# Substitutions in a minibinder against a Caenimonas koreensis thioesterase

## The starting design

The starting design is a helical, 72-residue minibinder directed at a thioesterase from Caenimonas koreensis. All structures and binding outcomes here come from computation, and none has been measured.

Target sequence: MDLELSVTPPVTRRFLAGWADMDWNSHMANTAYLNKAVDARVLALADKGFPTDEFLRLRLGVVVMKDEIEYKREIKWMEEFDINFSLAGLAPDGSRFKVRNEVFRATGELAACITTTGGFLDLDARKLVAPPPAVLAAYRSLPRTEDYGDLPSSVKARND

Starting binder sequence: SMEEIVEIYLKQFIEKAKKEGFSEEEAKKIFKENEDALRDILEEYEDEDEDLLDFESEDFFELLIYLLKEEQ

Predicted complex (target, then binder):
């Protein structure tokens, strides 16, 4: 057996806490944690073949339904930090996802934990949809959190 | 009530759309066309016992602005 197939490698990215990220006391503003987590997700999905313009070509909008943020430690101006990206839940059809971004100081300490629930809007039909199979596969390829759980579909049943 | 919450989000979106250069009429039209999706999202909030005003509406509004820009 190929042991590499039994372990999903972490998805992580290093950022710099720049001037625009700071509040007046030279620590990263609470809003900056979420903004950097979004950047980490966008960049990771782009690496998987789904940059923002590919989502738009597919006529698929990502809709964030809920953000839950826990702040634990400050990050200082010009400090490097890492943000991971993991799957905490997914509907079988992929129409509802829950993802997690943990923000780590360069020293390894957890600075924030962000859990985001979302789904997909069909930009032409103007309704929540299951994503195309390739997009679903991209989400399924993420490492899973230890508290991973299946989610119900966000697609209303119309069959009959 | 759901109707009151939807009206709050409509008013918020109209202000955003005006800042982007769209008329109130254009904002109302695109919002109405996507209102069913918004209501579906908010119903999931109710099903999960969440406050409907805590919905993270800015991403949804940005999608509506994108659609308005496409129609120009």
């Amino acid at each position: 057996m190929d042991l590499e197939l039994s372990v999903t490698p972490p998805v992580t990215r290093r950022f710099l806490a720049g001037w625009a990220d700071m509040d007046w006391n030279s620590h990263m503003a609470n809003t900056a944690y979420l903004n950097k987590a979004v950047d980490a997700r966008v960049l990771a999905l782009a690496d998987k073949g789904f940059p923002t313009d590919e989502f738009l070509r597919l006529r698929l909008g990502v809709v964030v339904m809920k953000d839950e943020i826990e702040y634990k430690r400050e990050i200082k101006w010009m400090e490097e930090f890492d943000i991971n990206f993991s799957l905490a839940g997914l509907a079988p059809d992929g129409s509802r996802f829950k993802v997690r971004n943990e923000v780590f100081r360069a020293t390894g300490e957890l600075a924030a934990c962000i859990t985001t629930t979302g789904g997909f809007l069909d930009l032409d039909a103007r309704k929540l949809v299951a994503p195309p199979p390739a997009v679903l596969a991209a989400y399924r390829s993420l490492p899973r959190t230890e508290d991973y759980g299946d989610l119900p579909s966000s697609v209303k049943a119309r069959n009959d | 009530s759901m109707e009151e919450i939807v009206e709050i989000y409509l008013k918020q979106f109209i202000e955003k759309a005006k800042k982007e250069g769209f008329s109130e009429e254009e904002a109302k039209k695109i919002f109405k066309e996507n209102e069913d999706a918004l209501r579906d999202i908010l119903e999931e909030y109710e099903d999960e016992d969440e406050d409907l005003l805590d919905f993270e509406s800015e991403d949804f509004f940005e999608l509506l602005i994108y659609l308005l820009k496409e129609e120009q």

The binder meets the target with helix 2, helix 3 and the loop between them. Its I41, Y45 and F55 gather around target M65, on a strand that includes G61 to D67, while its L63, Y66 and L67 lie against target L121, L56 and L123, respectively. Binder glutamates form salt bridges with target R59, K66, R96, R126 and K156.

Each mutant is made from the working design, the best so far, and is compared with it. Substitutions are carried forward only when a mutant becomes the working design.

## The binder's C-terminus and helix 2

The first mutant, E71Q, neutralizes a glutamate at the end of binder helix 3 that only grazes target R126. The predicted outcome for engagement of the target is a large loss. The mutant has no reliable docked position, and so faint an original contact does not explain an effect of this size.

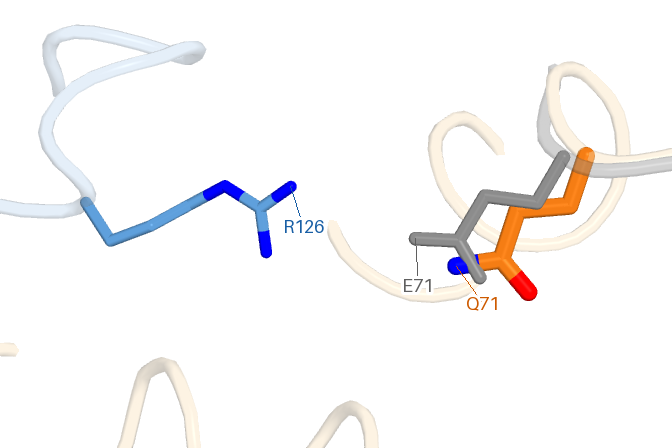
E71Q near target R126, overlaid on the earlier design's pose, with the old side chain in gray, the new one in orange and target residues in blue. Dashes in these pictures mark polar contacts in a single prediction; the text follows the consensus of the predictions, so the two can differ.

E44Y replaces a helix 2 glutamate that forms a salt bridge with target R96 and a hydrogen bond with target S154. When it is applied, contact with the target should weaken sharply. No dependable pose emerges, so the cause is uncertain, although the rigid phenol ring may fit this site poorly.

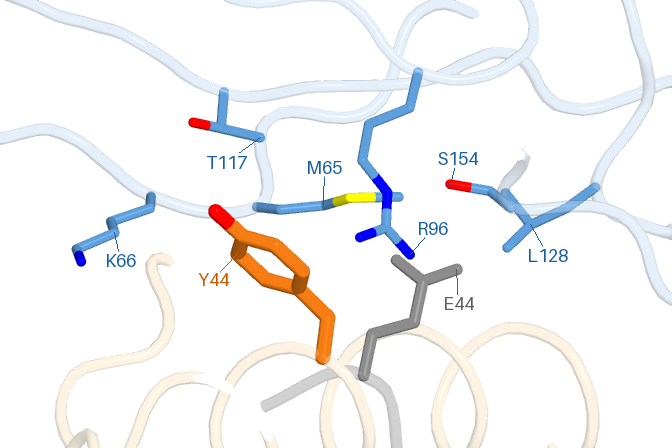
E44Y with target M65, K66, R96 and S154.

Y45L exchanges a helix 2 tyrosine that lies against target M65 and hydrogen-bonds to its backbone. Introduced into the working design, it produces a predicted gain in binding. Leucine gives up the hydrogen bond but keeps the packing, which suggests that a compact aliphatic group suits the nonpolar methionine better. This mutant becomes the working design.

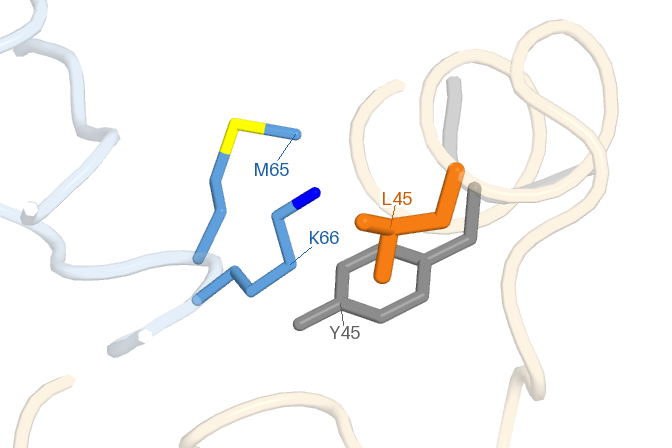
Y45L beside target M65 and K66.

D40F puts an aromatic ring in place of a helix 2 aspartate that rests against target K156. The modelled outcome is a loss. F40 reaches target L128 and S154, but binder I41 loses L128 and binder E43 loses its salt bridge with K156. The ring seems to gain its contacts at its neighbors' expense.

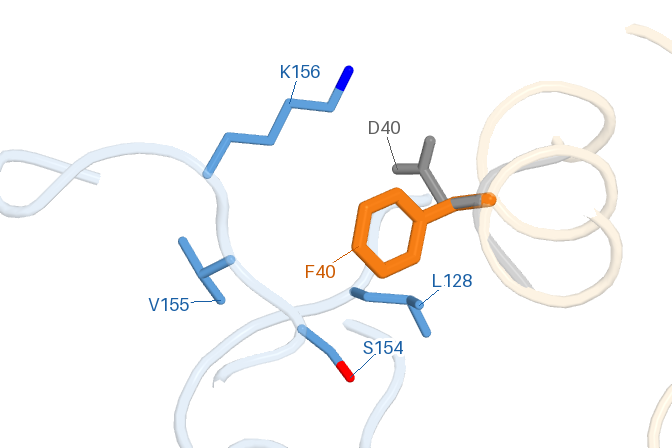
D40F among target L128, S154 and K156.

The next mutant combines D40Y, I41V and D54I. Binder D40 touches target K156, I41 sits against target M65 and L128, and D54, in the loop, brushes M65. When all three are applied, contact with the target should weaken greatly. The binder cannot be placed reliably. A ring at position 40 and a shorter side chain at 41 are plausible liabilities, but their effects cannot be separated from that of D54I.

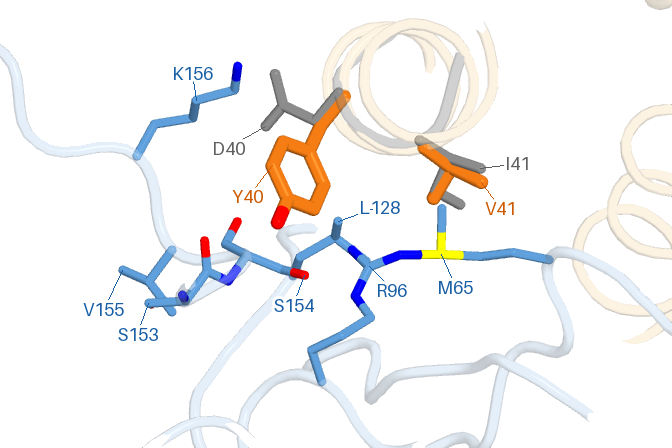
D40Y and I41V, overlaid on the earlier design's pose, near target M65, L128 and K156.

E44I returns to binder position 44, where the glutamate now lies against target M65 and R96 without its earlier salt bridge. Introduced into the working design, it yields a computed gain in binding. I44 contacts target M65, R96 and S154, and binder D40 picks up target L128. Isoleucine probably extends the nonpolar cover over M65 in a shape that fits better than tyrosine. The working design now carries Y45L and E44I.

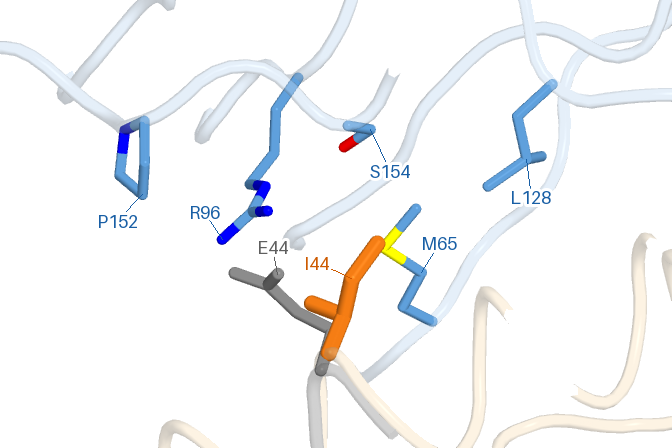
E44I with target M65, R96 and S154.

## Helix 3 and the preceding loop

E70K reverses the charge of a helix 3 glutamate that pairs with target R59. The predicted effect on engagement is a loss. K70 makes no lasting contact with the target, and a new salt bridge between binder E71 and target R126 evidently does not compensate. A positive side chain is likely a poor replacement for the arginine's acidic partner.

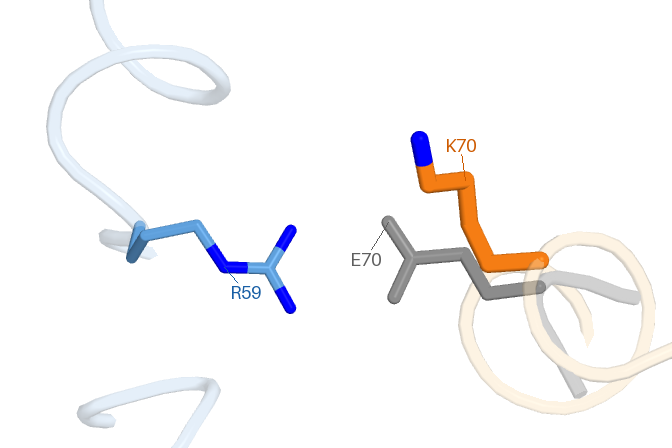
E70K and target R59.

E70W replaces the same partner of target R59 with a large, neutral ring. With it in place, contact should weaken. W70 also finds no steady partner, and binder E71 takes over the bridge to R59. Binder L63 trades target G61 for L123, and binder D59 comes close to the like-charged target D67. Both results at position 70 suggest that the acid there helps to position helix 3.

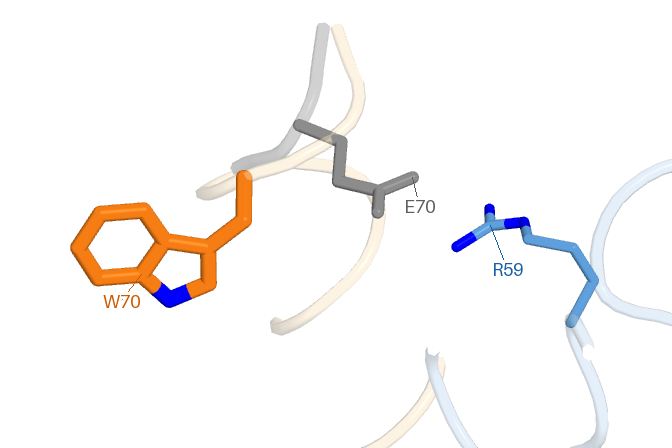
E70W and target R59.

I30V, E56L and L63G are made together. Binder I30, in helix 2, scarcely reaches target R126, and binder L63 rests on target G61 and L121. The loop residue E56 lies along target V64 to D67, with a backbone hydrogen bond to M65 and its charge near that of D67. The set produces a large predicted loss in binding and leaves no trustworthy pose. Glycine removes a packing side chain and may loosen helix 3, although no substitution can be singled out.

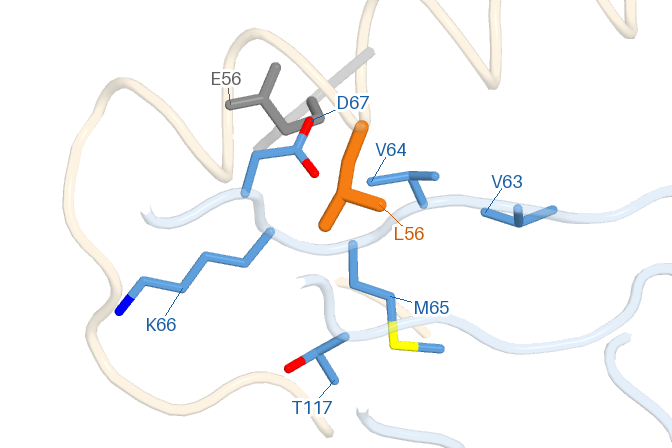
E56L, overlaid on the earlier design's pose, along target V63 to D67.

L67I alters the branching of a helix 3 leucine that at this stage touches target R126. The computed outcome is essentially no change. I67 keeps that contact, while binder I41 loses one with target V63. Either isomer appears able to lie against the arginine, and the working design retains leucine.

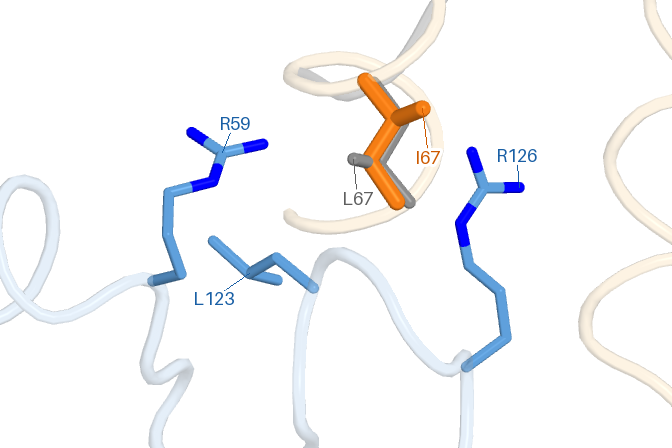
L67I near target R59, L123 and R126.

D59G removes the side chain of a helix 3 aspartate that sits against target V64. When it is applied, contact with the target should fall steeply. No reliable complex is obtained. Glycine offers little to pack against the valine, and its flexibility may unsettle this end of the helix.

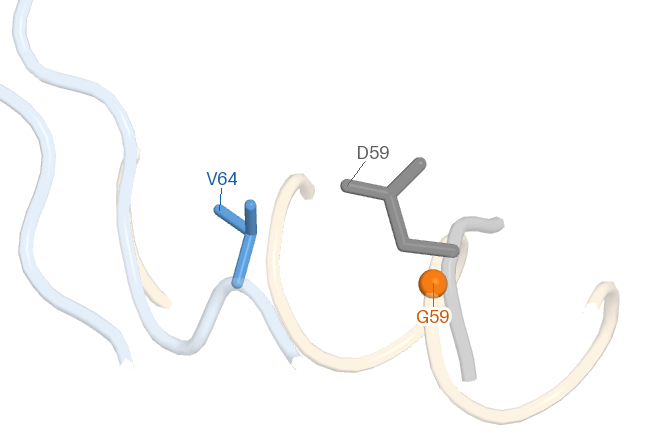
D59G, overlaid on the earlier design's pose, beside target V64.

Another mutant combines I30M, E56P and D59S. Binder I30 is marginally in touch with target R126, E56 runs along the target strand near D67, and D59 rests on target V64. Introduced into the working design, the three produce a predicted gain in binding.

M30 remains peripheral. P56 packs against target V64, M65 and K66, giving up the backbone hydrogen bond but also the like-charge pairing with D67. S59 keeps the V64 contact and adds a hydrogen bond to that residue's backbone. Binder F60 gains target V63 and binder L63 gains target L123, while binder D40 and I41 lose target L128 and V63, respectively. Less repulsion, a stiffer loop and the serine's hydrogen bond could all contribute, but none is tested alone. All three substitutions enter the working design.

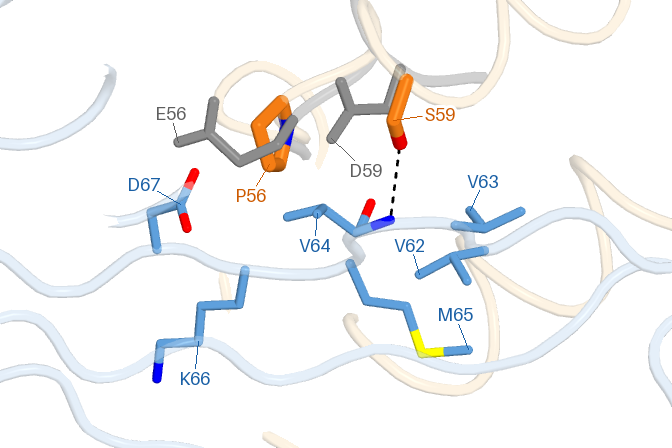
E56P and D59S along target V62 to D67.

Y66M replaces a helix 3 tyrosine that leans on target L56. The modelled outcome for engagement is about the same as before. Binder M66 contacts target L56 and L123, while binder L63 loses L123, so the packing seems merely redistributed. The working design keeps tyrosine.

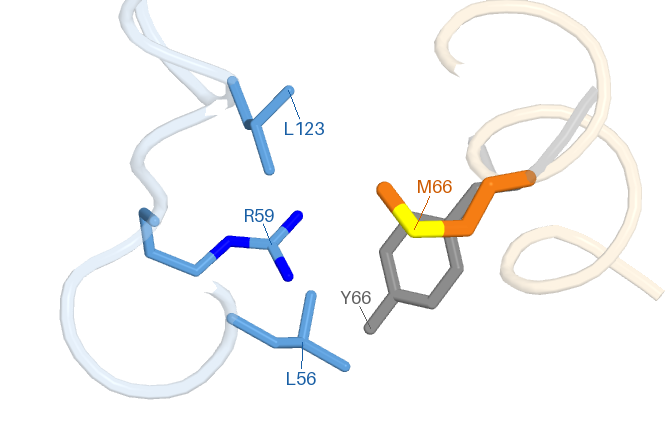
Y66M with target L56, R59 and L123.

## The target strand and its flanks

A37R, E43D and S59R are applied together. In binder helix 2, A37 lightly touches target L121 and R126 to L128, and E43 pairs with target K156. Binder S59 hydrogen-bonds to the backbone of target V64. In this mutant, contact with the target should weaken severely. There is no credible pose to inspect. Arginines may crowd sites that held small residues, and at position 37 the added charge would lie near target R126 and K127, but the individual effects are unknown.

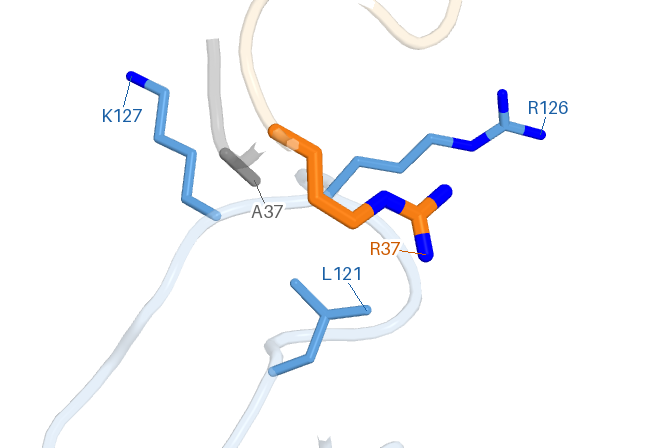
A37R near target L121, R126 and K127.

E43D, I44S and P56Q change the binder's partner for target K156, its isoleucine against target M65, R96 and S154, and its proline on target V64 to K66. Together they produce a large computed loss in binding. The shorter D43 hardly reaches K156, S44 has only a backbone hydrogen bond to R96, and Q56 touches only M65. Binder E50 also loses its salt bridge with target K66, and binder F60 loses target V63. The loss probably reflects this general thinning of the interface.

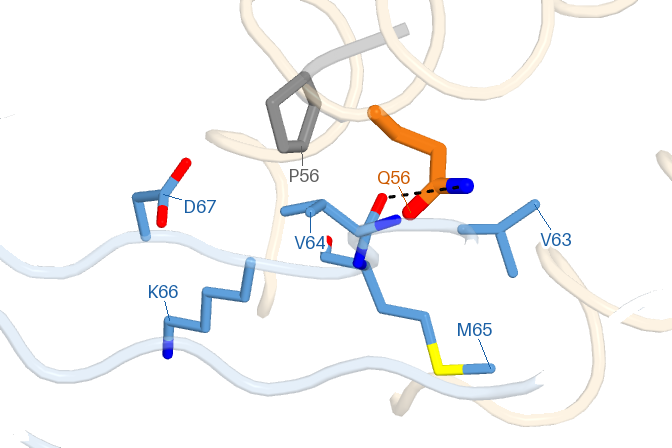
P56Q along target V63 to D67.

Y66R places a positive charge where the binder's tyrosine meets target L56. The predicted outcome is no appreciable change, and the substitution is not kept. Binder R66 still lies against L56, presumably through the nonpolar stem of its side chain.

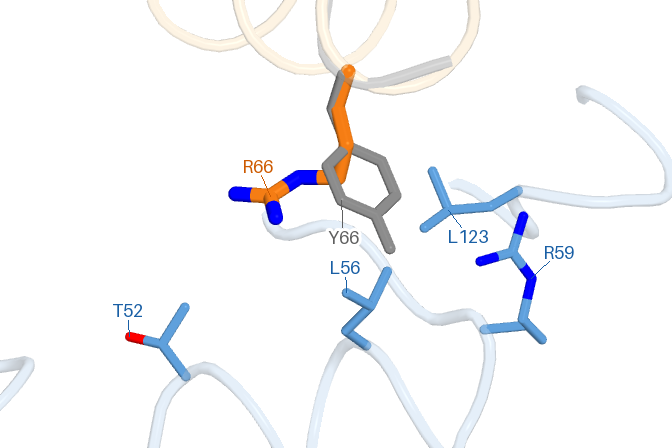
Y66R near target L56, R59 and L123.

I44W, L45F and P56F put aromatic rings at three binder positions that all contact target M65. When they are applied, contact with the target should weaken. W44 leaves M65 and lies against target R96 and T117, F45 stays on M65, and F56 touches target V64 and makes a backbone hydrogen bond with M65. Binder S59 gains a hydrogen bond to the backbone of target V62, but binder E50 and L63 lose packing on target K66 and L123, respectively. Collectively, the rings may be too bulky to settle around the strand.

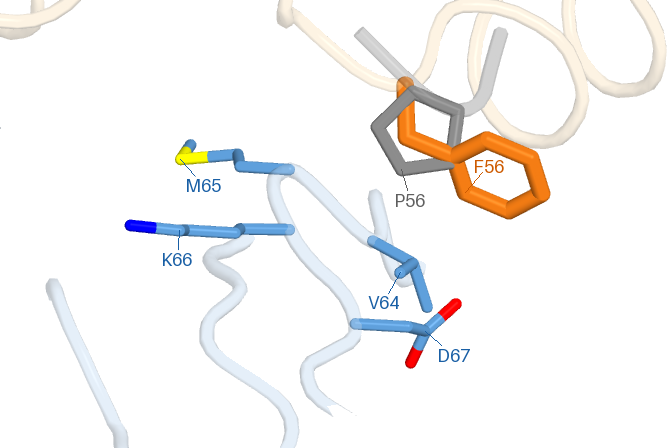
P56F along target V64 to D67.

L63I modifies the helix 3 leucine that spans target G61, L121 and L123. Introduced into the working design, it produces no net change in predicted binding and is not retained. I63 keeps G61 and L121 but not L123. Binder F60 loses target V63, while binder D40 gains target K156. The site appears to tolerate either aliphatic shape.

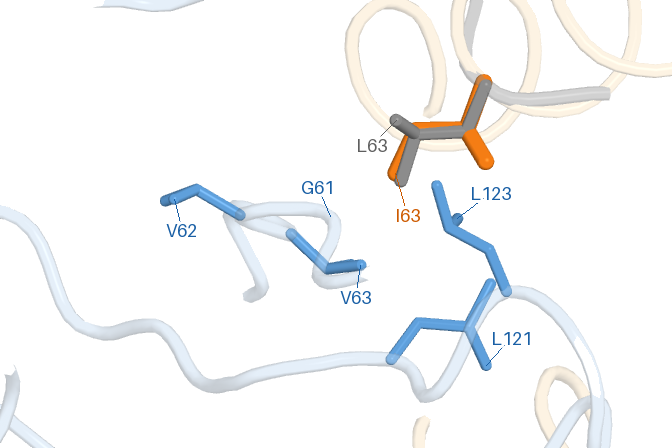
L63I among target G61, L121 and L123.

Y66F removes the hydroxyl from the binder tyrosine that rests on target L56. The expected outcome is again little or no change. F66 maintains the contact, although binder L63 loses target L123. The hydroxyl seems dispensable, and the working design stays as it is.

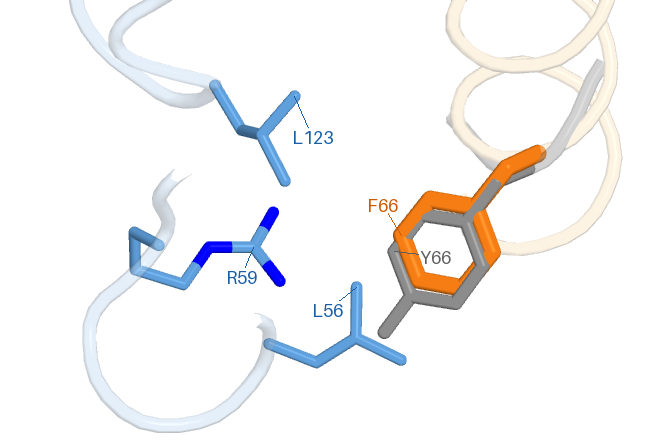
Y66F near target L56, R59 and L123.

## The complete interface

The best design overall carries I30M, E44I, Y45L, E56P and D59S. It is predicted to bind far better than the starting design, with a well-defined modelled interface.

Final binder sequence: SMEEIVEIYLKQFIEKAKKEGFSEEEAKKMFKENEDALRDILEILEDEDEDLLDFPSESFFELLIYLLKEEQ

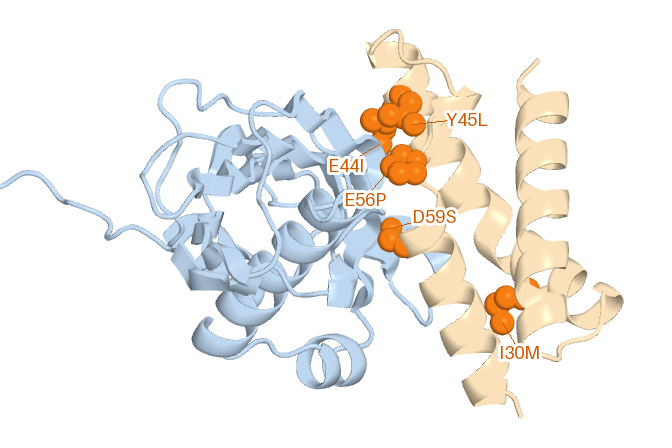
The final complex, with the target in pale blue, the binder in pale orange and side chains that differ from the start as orange spheres.

## What this target asks of a binder

The predictions favor a compact nonpolar cluster around target M65, formed by binder I41, I44, L45, F55 and P56. The clearest support is for aliphatic residues at 44 and 45, each of which improves predicted binding as a single substitution. Along the same strand, the favored design has proline at 56 and a small hydrogen-bonding serine at 59, though these arrive together with M30. Binder F60 and L63 continue the packing onto target V63, L121 and L123.

Around this core, the predictions favor acids facing the target's basic residues: binder E33 with R126, D40 and E43 with K156, E48 with R96, E50 with K66, and E70 with R59. Of these pairings, the last is the most directly supported. Binder E71 also appears worth keeping, for reasons its contacts do not reveal.

Binder position 66 accepts varied side chains that can lie against target L56, and positions 63 and 67 accept leucine or isoleucine. The predictions disfavor aromatic rings at 40 and 44, glycine at 59 and loss of the acid at 70. Combinations that add arginines at 37 and 59, place glycine at 63 or make the cluster around target M65 more polar also fare poorly in the models.